# Varying a nanobody against a DUF6908 domain protein

The target is a DUF6908 domain-containing protein from Pirellulaceae.

Target sequence: MRSLNQKATKTFLKLVDGLDHVGANKKIDNAAGAFMPVCVEIIAEPSQFRNGCFVVAVTHYYESNGDLVTDPEVTFLVTAEKTVFPLTFEQGGVCYRVAAKIENGKIMFDKAAQRDLALFCNDWMANIAEQQDF

Starting nanobody, numbered sequentially like the target: QVQLVETGGGLVQAGGSLRLSCAASGNISTFRIMGWYRQAPGKQRELVAAILRNGEIFYADSVQGRFTISRDNAKNAVYLQMNSLTPEDTAVYFCNAKRHSWLGSINRVDYWGQGTQVTVSS

Folding the sequences together gives this model.
């Protein structure tokens, strides 16, 4: 799988700083609401991997047409070595792509889709870093 | 399976207040989003208020400043305080809870209550 680049990984690790268990979460809003807050949550600890691996959701939310929607939500595998791999993308409840999944300790992924998601996430982390003053 | 039960609906005069409660059969700290939707006769169901696990709150524009959503994890409940009610607030109000679970990929589950009627007379 393609990981986030070095700069994007550094930003991502700041987002998850202080989170250490499934269900741990925080909101990052360093600009007093001038930009969309970043919602961060540990959603799983895949036991098939070494200790210290997490699945993390990073999400922007907004209200649209009488519902609360993601714009976007991406899930990430974070390894014990602090390497970060994007797995899934969702936007607005109308676009959901599984670029990679973890089943029975095996990683199944679409090489082209997962690479494209990693490139998107590199840009997205750079935007978050600028907007939230990292 | 999680069950959500709404209480606190009823008939109220315009300008009055009501407090809706939503009791959950499961631990509400496991839900990413809890909230209230409403459906008036002949209209689509619409979001009224939502509260995220991280404490972030969203309101529909039509209720901003009049309604307050809150959560009590110890009582396993979510509340909607509705003030300055108008006849346009008349609807069935539904509690909603959204969970994301992990089964090798994200599994998204919505739970809905049966609804409680709120009627605001002029």
């Amino acid at each position: 799988m393609r990981s986030l680049n070095q700069k994007a990984t550094k930003t991502f690790l700041k987002l998850v700083d202080g989170l250490d268990h499934v269900g741990a979460n925080k909101k990052i809003d360093n600009a007093a609401g001038a930009f969309m807050p970043v919602c961060v949550e540990i959603i799983a600890e895949p036991s098939q991997f070494r200790n210290g691996c997490f699945v993390v959701a990073v999400t922007h939310y907004y209200e649209s047409n009488g519902d609360l929607v993601t714009d976007p939500e991406v899930t990430f595998l974070v390894t014990a070595e602090k390497t970060v791999f994007p797995l899934t993308f969702e936007q607005g409840g109308v676009c959901y792509r599984v670029a990679a999944k973890i089943e029975n300790g095996k990683i199944m992924f679409d090489k082209a889709a997962q690479r494209d998601l990693a490139l998107f996430c590199n840009d997205w982390m750079a935007n978050i870093a600028e907007q939230q003053d990292f | 399976q999680v069950q959500l039960v709404e209480t606190g609906g009823g008939l109220v005069q315009a300008g009055g207040s009501l407090r809706l409660s939503c009791a959950a059969s499961g631990n509400i700290s496991t839900f990413r989003i809890m909230g209230w939707y409403r459906q008036a006769p002949g209209k689509q169901r619409e979001l009224v208020a939502a509260i995220l696990r991280n404490g972030e709150i969203f309101y529909a524009d039509s209720v901003q400043g009049r309604f307050t959503i809150s959560r009590d994890n110890a009582k396993n409940a979510v509340y909607l305080q509705m003030n300055s009610l108008t006849p346009e607030d008349t609807a069935v109000y539904f509690c909603n809870a959204k969970r994301h679970s992990w089964l090798g990929s994200i599994n998204r589950v919505d739970y809905w209550g049966q609804g409680t009627q709120v009627t605001v007379s002029s």

All structures and outcomes here come from computed predictions rather than measured affinities.

## CDR contacts with the target's strands

The first variant combines I33->L in CDR1 and F58->Y in CDR2, where both original residues rest against target Y61 and L68. With these changes, the modelled association seems to deteriorate. No reliable pose emerges. Altered branching or the added hydroxyl may disturb the hydrophobic fit, and the starting design remains the incumbent.

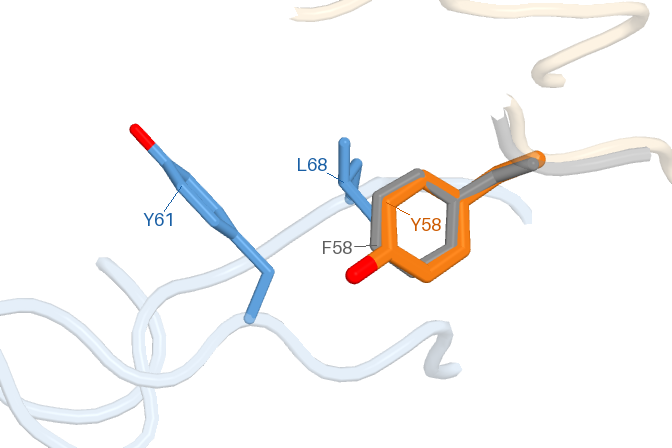
F58->Y beside target Y61 and L68, with the old side chain gray, the new one orange and target residues blue. Dashes in these pictures mark polar contacts in a single prediction; only those that persist from model to model count as bonds in the text.

I106->L changes a CDR3 residue that lies against target I43 and T75. Predicted binding roughly holds. L106 instead meets target Y96 and V98 and makes a backbone hydrogen bond to Y96. Elsewhere, binder R53 loses its packing with target N25, and binder R108 its salt bridge to target E73. Gains and losses may cancel, and the incumbent stays.

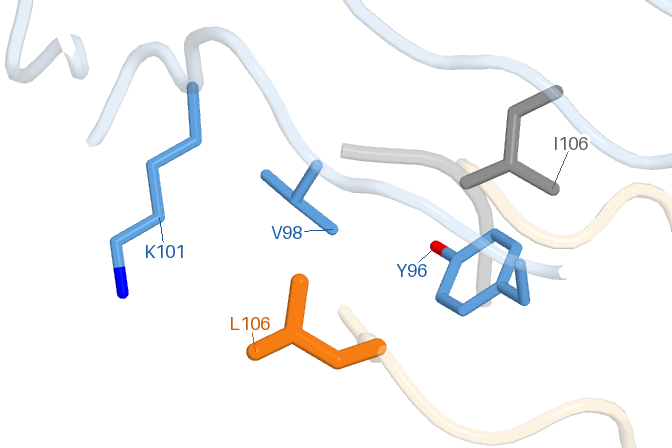
I106->L near target Y96, V98 and K101, with the old binder laid onto the new pose.

N54->D and F58->L alter CDR2, where N54 touches target K27 and F58 covers target Y61 and L68. Next to the incumbent, this variant is predicted to bind far worse. It has no dependable pose and is dropped. Aspartate beside lysine looks attractive, but any benefit could be masked by the loss of the ring at 58.

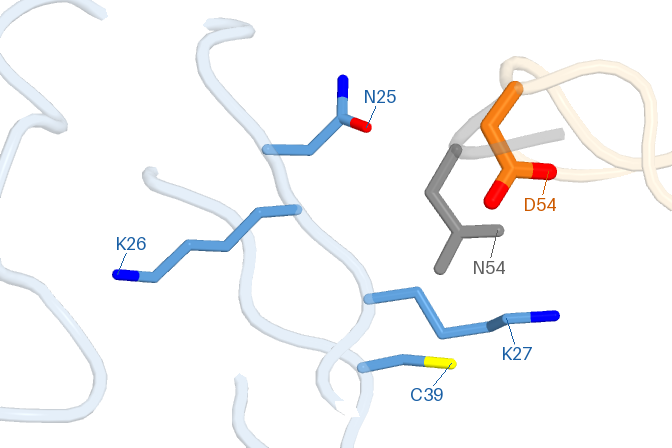
N54->D near target N25, K26, K27 and C39.

I33->P and I106->V replace the isoleucines facing target Y61 and L68, and target I43 and T75, respectively. The pair is unfavorable for predicted binding and is discarded without a trustworthy pose. Proline restricts the backbone and may distort CDR1, though the two effects cannot be separated here.

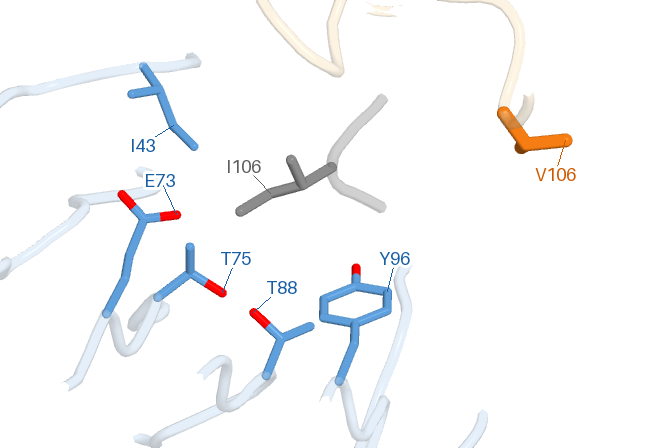
I106->V near target I43, E73, T75, T88 and Y96, with the variant laid onto the earlier pose.

F58->W enlarges the ring over target Y61 and L68, while G104->R replaces a CDR3 glycine whose backbone hydrogen-bonds to that of target I102. With both, the computed association seems to deteriorate sharply. The binder's placement is uncertain, and neither change is kept. Either bulky side chain could crowd a close fit.

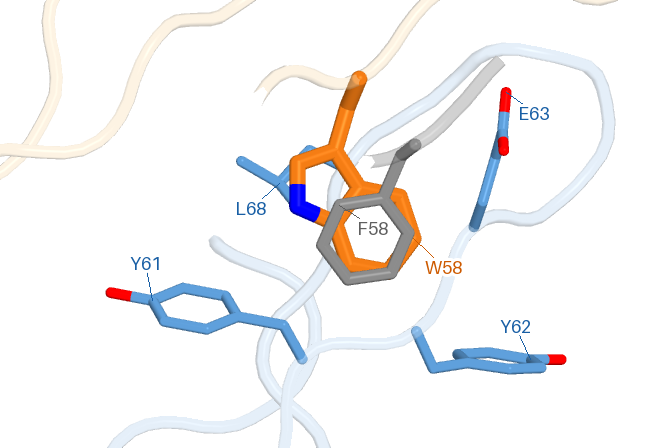
F58->W near target Y61, Y62, E63 and L68.

## The binder's arginines and W102

R53->Y and R108->V both remove a positive charge. R53 touches target N25 and forms a salt bridge with E41, while R108 pairs with target E73 and E90 and leans on Y96. The predicted consequence is weaker binding, with no settled pose, so the incumbent stands. Leaving these glutamates with fewer charged partners is a plausible cause.

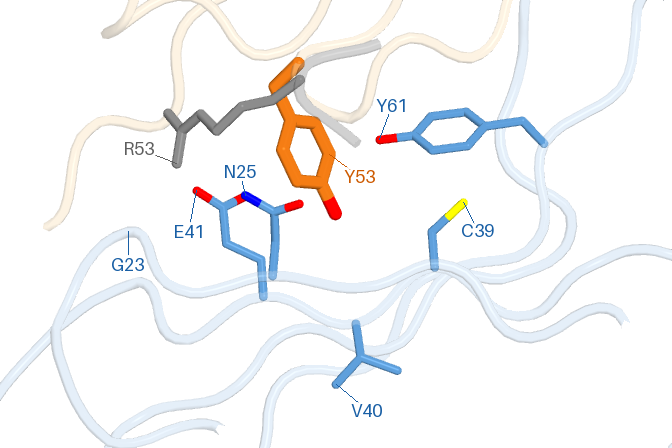
R53->Y near target G23, N25, C39, E41 and Y61.

F58->H puts a more polar ring at target Y61 and L68, and W102->G removes the CDR3 side chain lying on target A44 and V55. This variant is expected to bind far worse than the incumbent and is set aside. Its pose is unresolved, but both changes give up hydrophobic surface, which probably matters.

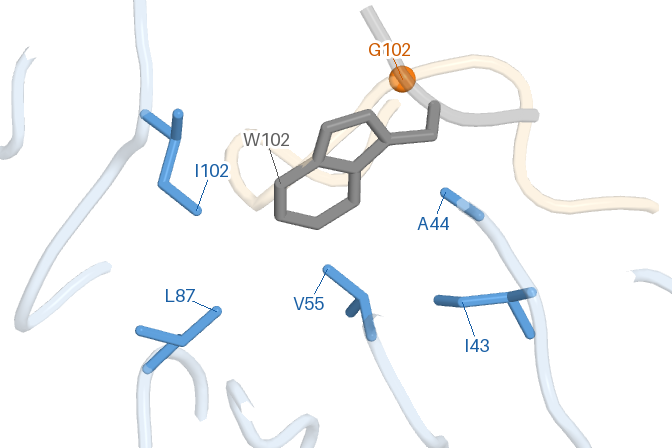
W102->G near target I43, A44, V55, L87 and I102.

W102->M swaps that same tryptophan for a flexible chain, and R108->A trims the partner of target E73 and E90. Together they are unfavorable for modelled binding, give no reliable pose and are not retained. The lost ring, the lost charge or both could be responsible.

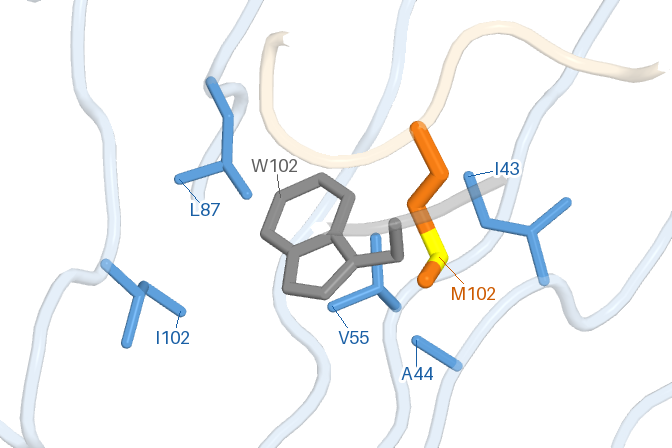
W102->M near target I43, A44, V55, L87 and I102, with the variant laid onto the earlier pose.

## The patch around target L68

F58->T, on its own, replaces the ring on target Y61 and L68 with a small polar side chain. The predicted association seems to deteriorate greatly, leaving no credible pose and the same incumbent. Threonine is probably too short and polar to cover this patch.

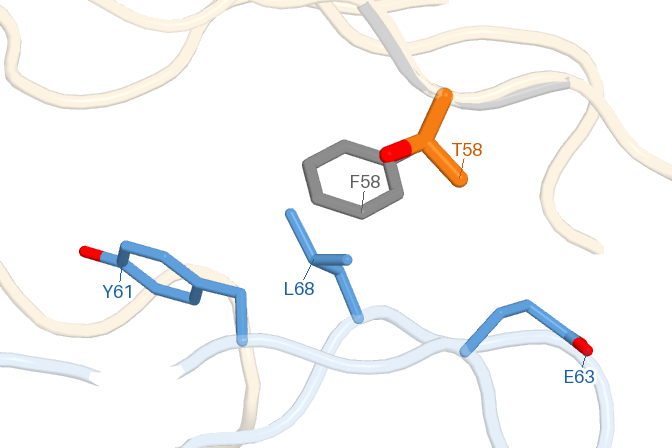
F58->T near target Y61, E63 and L68, with the variant laid onto the earlier pose.

F58->I offers those two target residues a branched hydrocarbon instead. In the prediction, binding worsens, though less than with threonine. The pose is again uncertain and F58 stays. Hydrophobicity alone appears insufficient: every replacement here, alone or paired, is consistent with a preference for phenylalanine's flat, nonpolar shape.

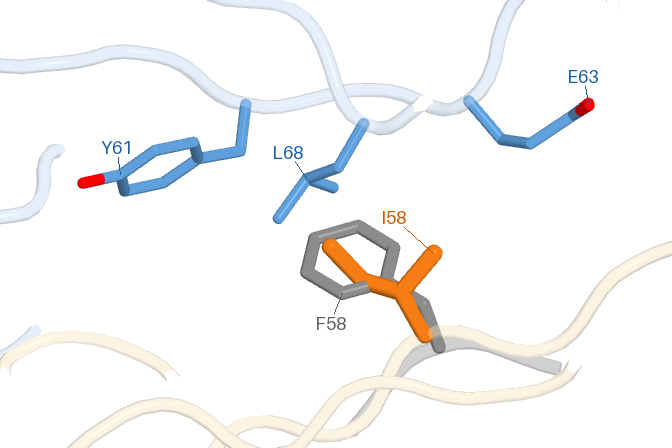
F58->I near target Y61, E63 and L68.

A50->I enlarges a CDR2 residue that only grazes target L68. Compared with the incumbent, the variant is predicted to bind far worse, and it is dropped. Without a dependable pose the cause is unclear, but a light contact need not mean there is room for more atoms.

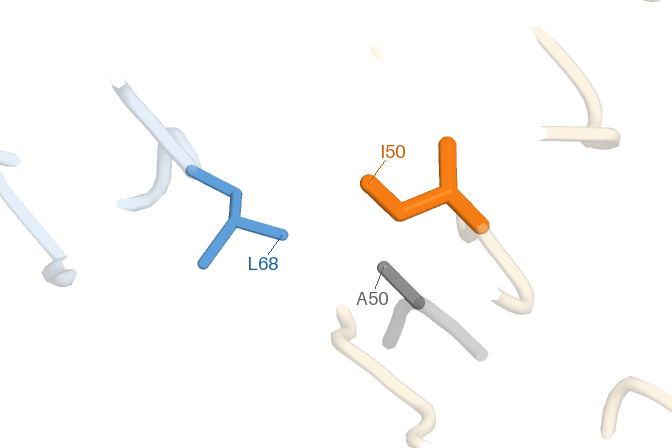
A50->I beside target L68.

I33->F brings an aromatic ring to the other position resting on target Y61 and L68. It is strongly unfavorable for computed binding, yields no firm pose and is not kept. Together with the paired leucine and proline variants, this suggests a space suited to isoleucine's particular shape.

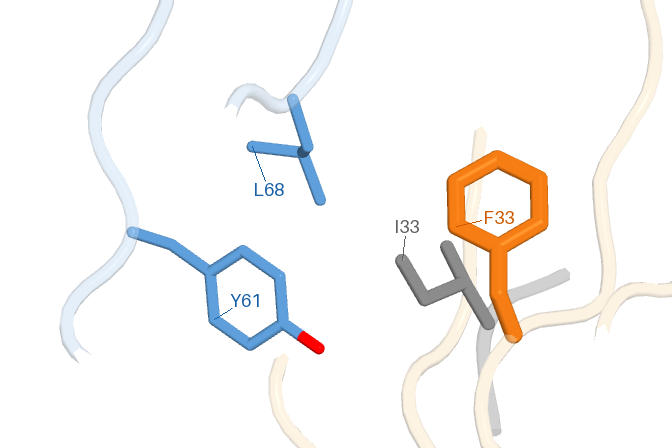
I33->F beside target Y61 and L68.

## Around target K27, E41 and Y96

E56->I replaces a CDR2 glutamate that lies against target K27. With this change, the modelled association seems to improve, and the variant becomes the incumbent. I56 keeps the K27 contact and also reaches target P37. The glutamate showed no salt bridge, so a nonpolar side chain may better suit the lysine's hydrocarbon stem and the proline ring.

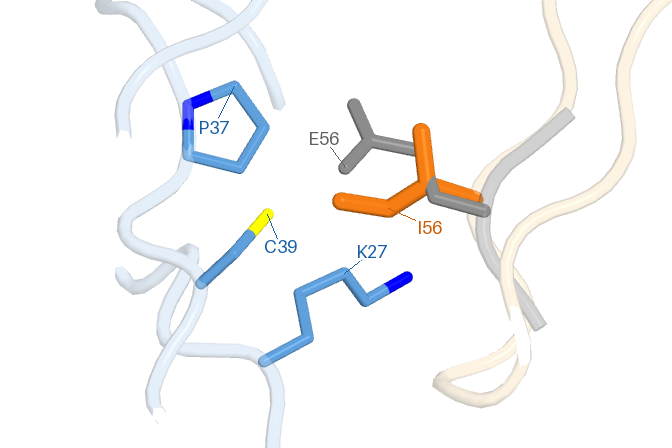
E56->I near target K27, P37 and C39.

R32->I and S105->T are added to the I56 design. There, R32 in CDR1 hydrogen-bonds to target Y61, and S105 in CDR3 brushes target Y96, V98 and K101. Predicted binding improves, and both changes carry forward. I32 only skims target E41 and Y61, while T105 adds a faint contact with target T88. Binder F58 gains packing with target Y62, and binder I106 loses packing with target Y96. These small shifts do not clearly explain the gain or show which change supplies it.

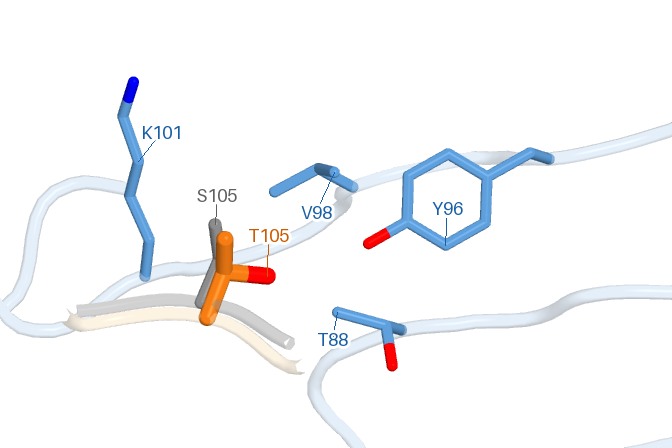
S105->T near target T88, Y96, V98 and K101.

R53->K and I106->V shorten two side chains. R53 touches target N25 and pairs with E41, while I106 rests on target I43 and T75 and makes a backbone hydrogen bond to Y96. Next to the incumbent, this variant is predicted to bind better, and it takes over. K53 keeps N25 but trades the salt bridge for a hydrogen bond to the backbone of target G23. V106 preserves its predecessor's contacts. Binder H100 gains packing with target E73, and binder W102 loses it with target I43. Neither change can be credited alone, but valine's fit here points toward proline as the problem in the earlier I33->P, I106->V variant.

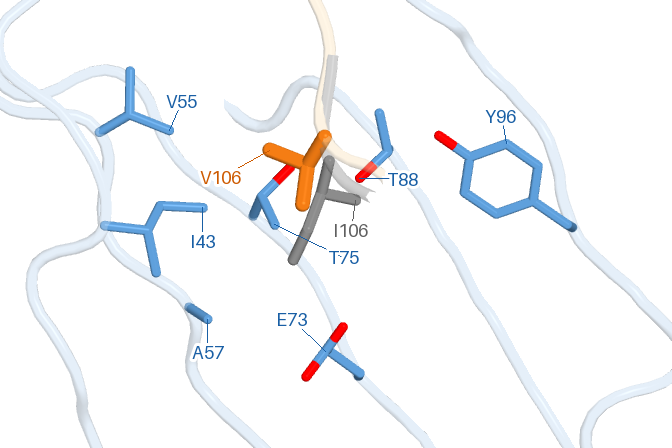
I106->V near target I43, V55, A57, E73, T75, T88 and Y96.

## The assembled interface

The best design overall carries R32->I, R53->K, E56->I, S105->T and I106->V. It is predicted to bind far better than the start, with a confidently modelled interface.

Final sequence: QVQLVETGGGLVQAGGSLRLSCAASGNISTFIIMGWYRQAPGKQRELVAAILKNGIIFYADSVQGRFTISRDNAKNAVYLQMNSLTPEDTAVYFCNAKRHSWLGTVNRVDYWGQGTQVTVSS

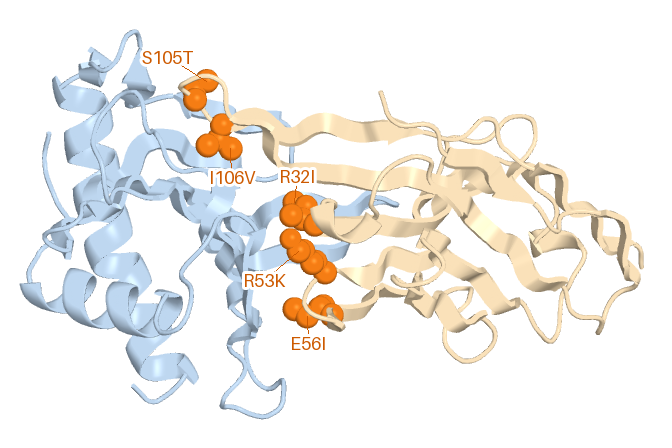
The final complex, with the target pale blue, the binder pale orange and side chains differing from the start as orange spheres.

The predictions favor isoleucine at binder position 33 and phenylalanine at 58 over target Y61 and L68, with L52 alongside and a small alanine at 50. Nearby, the unvaried framework residues Y37 and L47 hold target D67 and G66. In CDR2, a nonpolar residue at 56 suits target K27 and P37, while lysine at 53 fits beside target G23 and N25.

In CDR3, the favored design has W102 against target A44, V55 and I102, G104 bonded to that isoleucine's backbone, and a branched hydrophobic residue at 106 against target I43 and T75. Binder H100 hydrogen-bonds to target E41 and E73, and binder R108 forms salt bridges with target E73 and E90. The support for keeping W102, G104 and R108 is less direct, since each was changed only in combination.

Above all, the predictions argue against replacing binder F58 or adding bulk at 33 and 50, all of which face target L68.